# Fitting a nanobody to a *Streptomyces* 4'-phosphopantetheinyl transferase

A surface that mixes hydrocarbon with charge poses a double problem: a binder must cover the nonpolar groups while compensating any charges that it takes out of water. This site on a *Streptomyces* 4'-phosphopantetheinyl transferase was such a surface, with leucines and aromatic rings lying among acidic and basic side chains.

Target sequence: MFAPGRAASISHSAGIAVAVARGADGELPLGCDLELRPLPRAAALLVLRADEEPLLAVWSVTALFSAKESAWKALAVTDGGLRDLRASSCGDELRVGLRVDPARAVGVRVVHVGAAGVFSYVTGRDTVPG

Starting nanobody (VHH): QVQLQESGGGLVQAGGSLRLSCAASGRTFSIDMMAWFRQTPGKEREFVAAIEWSDGDPLYADSVKGRLTISRGNAKNTVSLQMNVLKPDDTAVYYCAANLRRSYRRTFYWGQGTQVTVSS

A model of the two together, with the target as the first chain:
Amino acid sequence: MFAPGRAASISHSAGIAVAVARGADGELPLGCDLELRPLPRAAALLVLRADEEPLLAVWSVTALFSAKESAWKALAVTDGGLRDLRASSCGDELRVGLRVDPARAVGVRVVHVGAAGVFSYVTGRDTVPG
Amino acid sequence: QVQLQESGGGLVQAGGSLRLSCAASGRTFSIDMMAWFRQTPGKEREFVAAIEWSDGDPLYADSVKGRLTISRGNAKNTVSLQMNVLKPDDTAVYYCAANLRRSYRRTFYWGQGTQVTVSS
């Protein structure tokens, strides 16, 4: 439940909830995701397509799942699944966009939480070069 | 609460066939993907096959291509794994897995598993 007059994105995992918020009149897309229970590497095919496999050299399956969940929320996607998003490395962040409309993309920062968890959030930057 | 329930496991002779099913039930959700994994004692779970729910596009591990077929089942929220030309090496506990969307997030779920035993 959000406070009145704010735009917010919520996530919860293992009984813990987090949110990011901005003033209701802001234009920056919001998205966040908390994953305290890591995904096994074998689940990578449920999150990624073949063109994203090189990301696993740098990013865990859990980080990529979380980044795609954050982007899903910020891009306000209503159909399809996480494999319909494409992630790529952009410095120390991920760029995540729609495969059907690659100009619709956001930057996502992933931070480690505890021993094996992650928290991700949309940075609000347009990571698509003009 | 969401549950995944596997069925269809059992004992079969080499060269035979089995059809596994998995049903997702519980509170309101939509399916992103459903998948099958398998596990033998002392090893980690191994990916077998998955299906994207939006278009029915299947994914297979190289070790099972041509022998196993994943499809959406006839019943609501079900996935099937048709297993043909079974080999003793296919003996394992087969687990259903799903990436299910509830409210504003996805959660990865596992079933309890069903034993498949292929005798020579």

All structures and outcomes described here were computed from models of the interface, and none was measured. Each step modified the running best, and residues are numbered sequentially along each chain rather than by an antibody scheme.

## 1. Arg101→Met

The Arg101→Met substitution was predicted to help binding. In the binder's CDR3, arginine had only grazed the target's Trp72, Thr78 and Gly80, whereas methionine lay against Trp72. A flexible, uncharged chain probably suited the indole ring, outweighing a lost salt bridge between binder Glu52 and target Arg49. The variant became the running best.

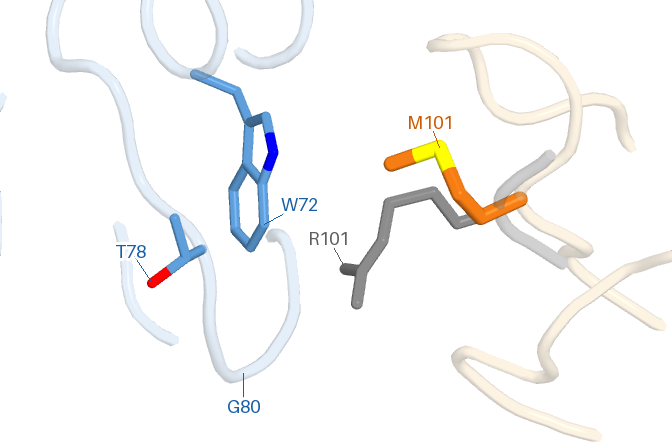
Arg101→Met, with the old side chain gray, the new one orange, and target Trp72, Thr78 and Gly80 blue. Only one of the repeated predictions is pictured each time, with dashes for its possible hydrogen bonds; the text counts only contacts that most of the models share.

## 2. Leu59→Asp

With Leu59→Asp, the modelled interaction suffered. This CDR2 leucine had rested against target Arg83, and aspartate formed a salt bridge there instead. The ion pair may not have repaid the cost of desolvation, and binder Glu52 also came close to the like-charged target Asp84. Leucine stayed.

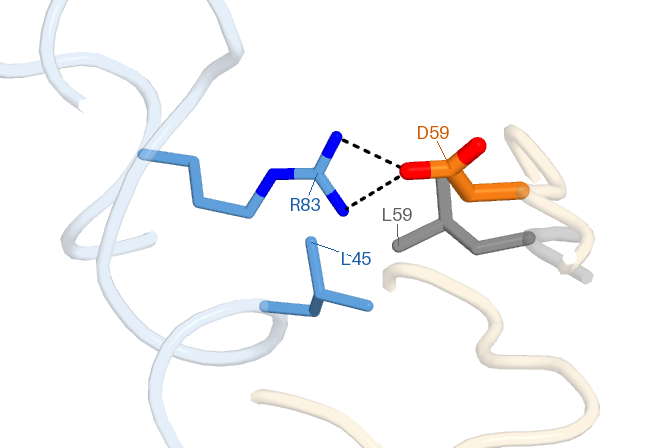
Leu59→Asp beside target Leu45 and Arg83.

## 3. Phe108→His

Introduced into the running best, Phe108→His produced a loss in predicted binding. The CDR3 phenyl ring had nestled among target Leu39, Ala43 and Leu46, which histidine scarcely reached. The smaller, more polar ring seemed a poor match for this aliphatic patch and was not kept.

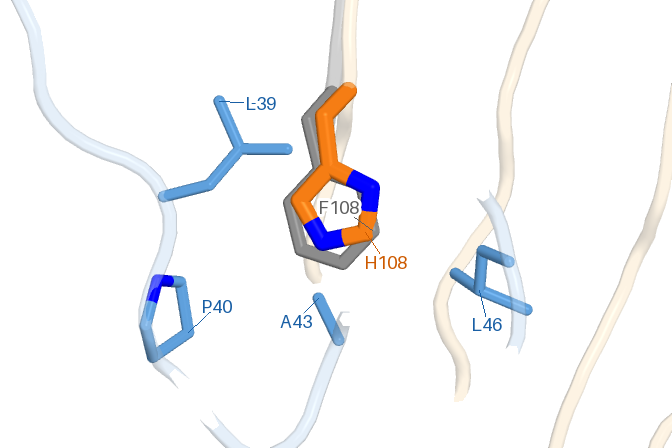
Phe108→His among target Leu39, Pro40, Ala43 and Leu46.

## 4. Phe108→Gly

The Phe108→Gly variant was expected to bind far worse. It could not be placed reliably on the target, so its contacts were unknown. Glycine offered no side chain to the aliphatic patch and may also have loosened CDR3. Phenylalanine remained.

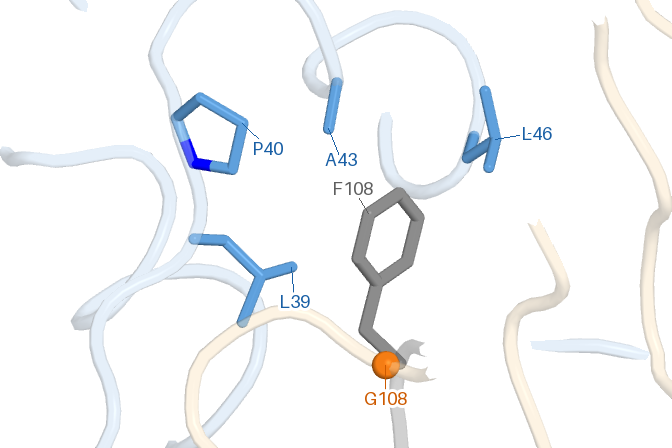
Phe108→Gly laid onto the earlier design's pose, with target Leu39, Pro40, Ala43 and Leu46.

## 5. Met33→Lys/Gly56→Ser

With Met33→Lys/Gly56→Ser, the binder's computed grip was far weaker, and the pair was dropped. Met33 in CDR1 had touched target Leu46 and Arg83, while Gly56 in CDR2 had no consistent partner. No dependable pose emerged. A positive charge between a leucine and an arginine was a plausible cause, although the serine could not be cleared of blame.

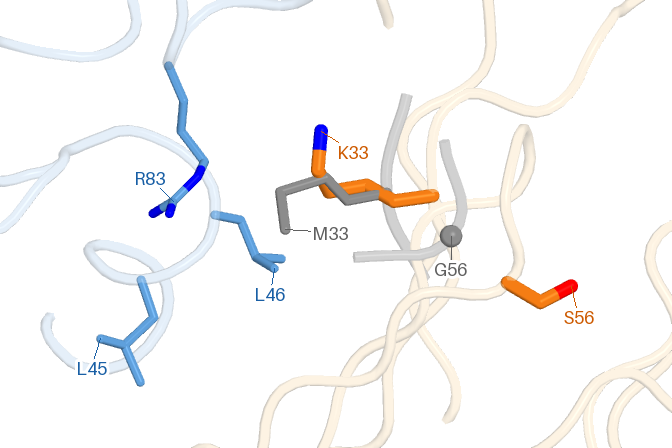
Met33→Lys/Gly56→Ser, shown with target Leu45, Leu46 and Arg83.

## 6. Leu59→Phe/Arg106→Tyr

Between Leu59→Phe/Arg106→Tyr and the running best, the predicted advantage went to the running best. Arg106 in CDR3 had lain against target Phe65, Trp72 and Leu82 while forming a salt bridge with Glu69. Tyrosine kept a backbone hydrogen bond to target Glu69 and added a bond to the backbone of Gly80, but gave up the salt bridge and Phe65. Binder Phe59, meanwhile, only brushed target Arg83. Either substitution could have been responsible.

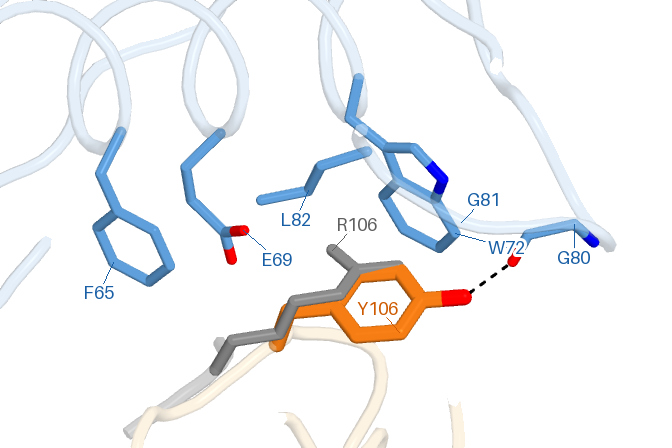
Arg106→Tyr amid target Phe65, Glu69, Trp72, Gly80 and Leu82.

## 7. Arg106→Glu

The Arg106→Glu substitution hurt predicted binding and was discarded. Glutamate made only glancing contact with target His12 and Glu69, and the pose shifted, plausibly because a carboxylate now faced its own charge. New CDR3 contacts with target Leu46 and Gly80 did not make up the difference.

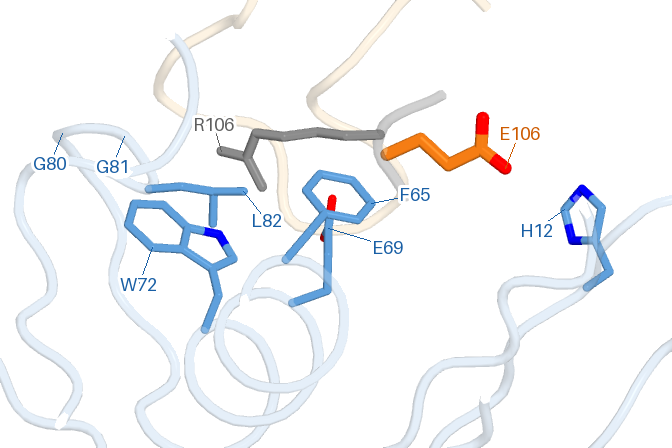
Arg106→Glu with target His12, Phe65, Glu69, Trp72 and Leu82.

## 8. Ala50→Thr

The computed interaction between the target and the Ala50→Thr variant suffered greatly. This CDR2 alanine had been just within reach of target Leu46, and threonine yielded no reliable pose. A branched, polar side chain may have crowded the interface, but the contacts did not establish a cause. Alanine was retained.

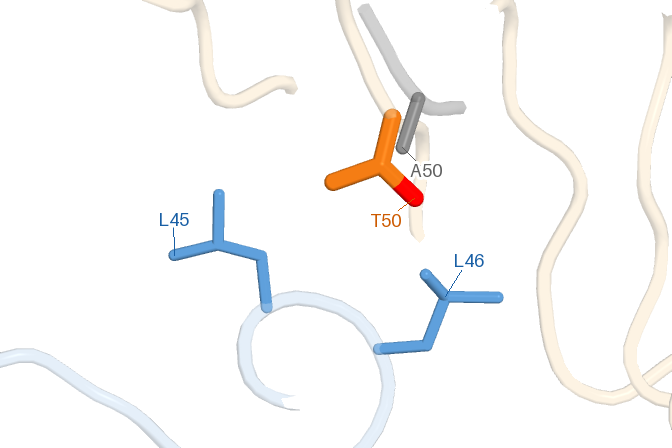
Ala50→Thr near target Leu45 and Leu46.

## 9. Ser30→Gly/Met101→Arg

Introducing Ser30→Gly/Met101→Arg produced a loss in modelled binding. Position 30 in CDR1 had no lasting target contact in either form. With arginine back at 101, the salt bridge from binder Glu52 to target Arg49 returned, but the packing against target Trp72 disappeared. This agreed with step 1, though glycine may have contributed. Neither substitution was kept.

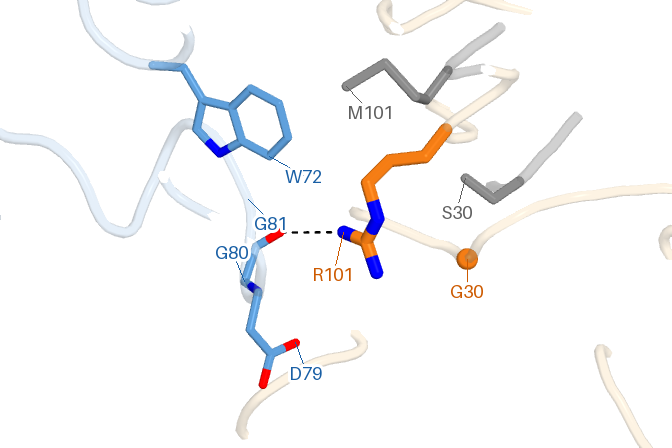
Ser30→Gly/Met101→Arg, shown with target Trp72, Asp79, Gly80 and Gly81.

## 10. Arg105→Lys

The Arg105→Lys variant was predicted to bind better. In the running best, this CDR3 arginine had hydrogen-bonded to the backbone of target His12. Lysine lay along His12, formed salt bridges with target Asp33 and Glu35, and bonded to the backbone of Leu34 between them. Since the charge was unchanged, the compact ammonium group probably fitted this acidic strand better than a broad guanidinium. Lysine was carried forward.

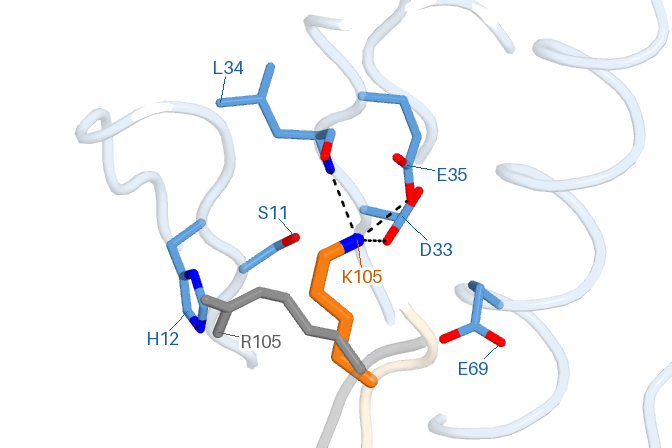
Arg105→Lys beside target His12, Asp33, Leu34 and Glu35.

## 11. Asn99→Leu/Tyr104→Gly

With Asn99→Leu/Tyr104→Gly, the binder was expected to grip better. Within CDR3, Asn99 had skimmed target Leu46 and Phe65, whereas leucine settled against Phe65. Position 104 stayed at the fringe of target Glu69 and Lys73. Added nonpolar contact was the more visible explanation, but neither substitution was tested alone. Both entered the running best.

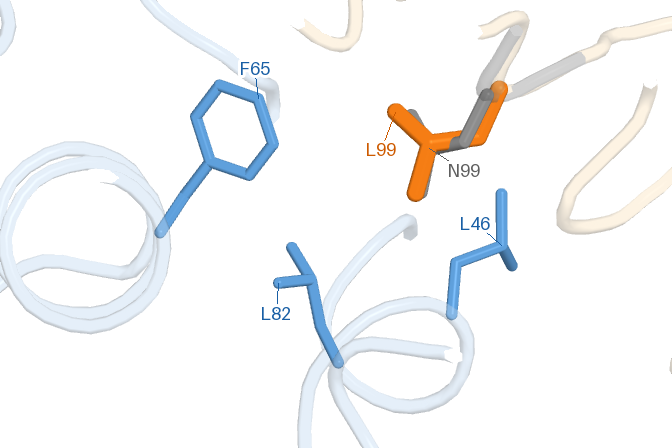
Asn99→Leu with target Leu46, Phe65 and Leu82.

## 12. Met33→Thr/Glu52→Asn

Met33→Thr/Glu52→Asn against the running best was a predicted tie. Threonine kept contact with target Leu46 but lost Arg83. In CDR2, asparagine replaced a salt bridge to that arginine with a hydrogen bond and removed a negative charge near target Asp84. Binder Asp57 also paired with target Arg49. Gains and losses apparently cancelled, and the running best stood.

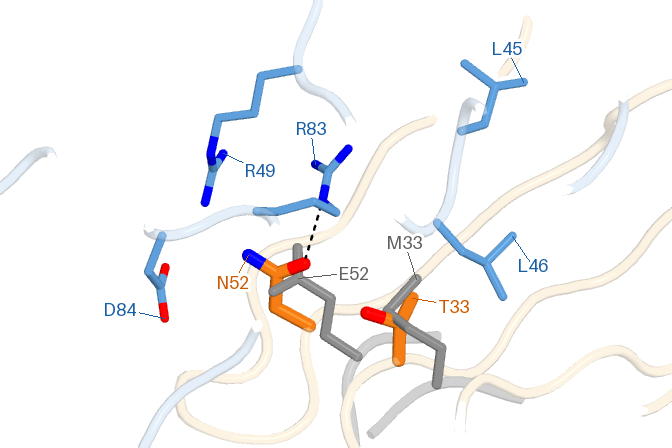
Met33→Thr/Glu52→Asn with target Leu46, Arg49, Arg83 and Asp84.

## 13. Leu59→Tyr

The Leu59→Tyr substitution was neutral for predicted binding and was not adopted at this step. Tyrosine preserved the packing against target Arg83 and added hydrogen bonds to it and to the backbone of Leu45. These may merely have replaced bonds to water, or been offset as the binder's framework residues Phe37 and Phe47 shifted their contacts.

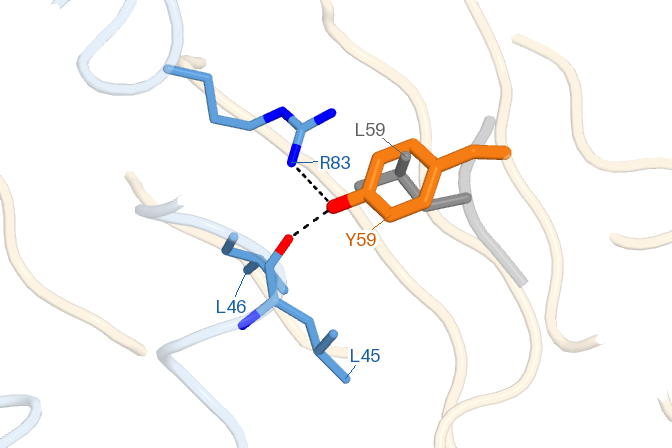
Leu59→Tyr beside target Leu45, Leu46 and Arg83.

## 14. Arg106→Ser/Phe108→Val

With Arg106→Ser/Phe108→Val, the modelled interaction suffered severely. Serine still touched target Phe65 and hydrogen-bonded to Glu69, but lost the salt bridge, Trp72 and Leu82. Valine retained target Leu39 and Leu46 but lost Pro40 and Ala43. Shortening both side chains probably left too much surface uncovered, and the pair was rejected.

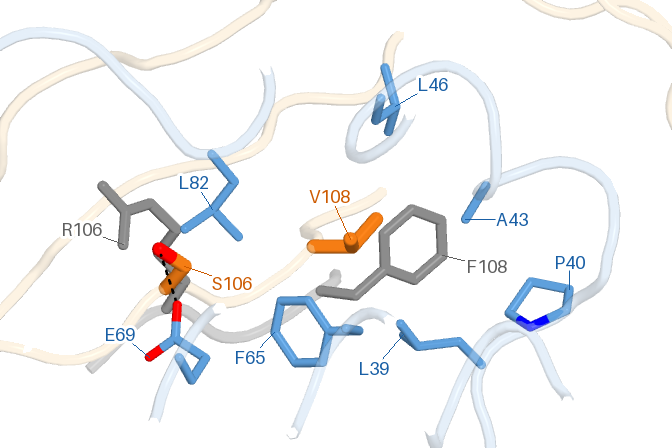
Arg106→Ser/Phe108→Val with target Leu39, Pro40, Ala43, Leu46, Phe65, Glu69 and Leu82.

## 15. Met33→Thr/Leu59→Tyr

Introduced together, Met33→Thr/Leu59→Tyr produced a gain in predicted binding. Threonine again held target Leu46 and released Arg83, while tyrosine bonded to that arginine and to the target's Leu45 backbone. Binder Asp32 gained contact with target Gly81, although binder Leu99 left target Phe65. Because tyrosine alone had been neutral, the shorter threonine may have let it engage Arg83 more favorably, though its contacts looked the same as in step 13. Both were kept.

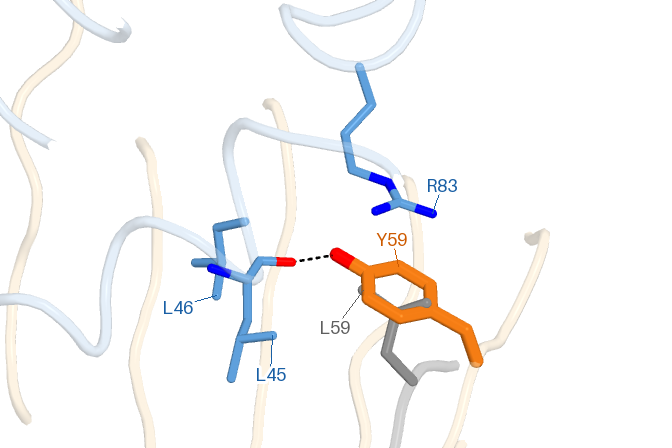
Leu59→Tyr in the double variant, with target Leu45, Leu46 and Arg83.

## The resulting design and the demands of the site

The best design overall: QVQLQESGGGLVQAGGSLRLSCAASGRTFSIDTMAWFRQTPGKEREFVAAIEWSDGDPYYADSVKGRLTISRGNAKNTVSLQMNVLKPDDTAVYYCAALLMRSGKRTFYWGQGTQVTVSS

It carried Met33→Thr/Leu59→Tyr/Asn99→Leu/Arg101→Met/Tyr104→Gly/Arg105→Lys. Its interface was modelled with confidence, and it was predicted to bind far better than the starting nanobody.

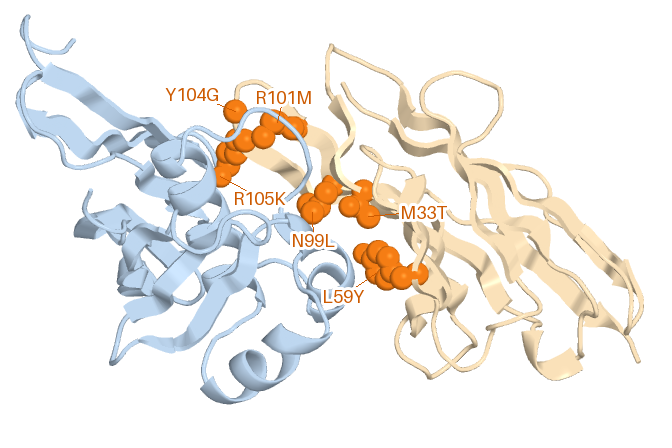
The final complex, with the target pale blue, the binder pale orange, and side chains that differ from the start as orange spheres.

The predictions favored a nonpolar cover for the target's Pro40 to Leu46 stretch, supplied by binder Phe108 with support from Leu99 and the framework's Phe37, Phe47 and Trp110. They also favored methionine at 101 against target Trp72, and two distinct cations: a compact lysine at 105 for target Asp33 and Glu35, and a long arginine at 106 for target Glu69 and its hydrophobic surroundings. Near target Leu46 and Arg83, the preferred combination was a small threonine at 33 with a hydrogen-bonding tyrosine at 59.

They disfavored smaller or polar residues at binder position 108, acids at 59 or 106, and threonine in place of Ala50. Every variant lacking Arg106 fared worse, as did the double variant carrying lysine at 33.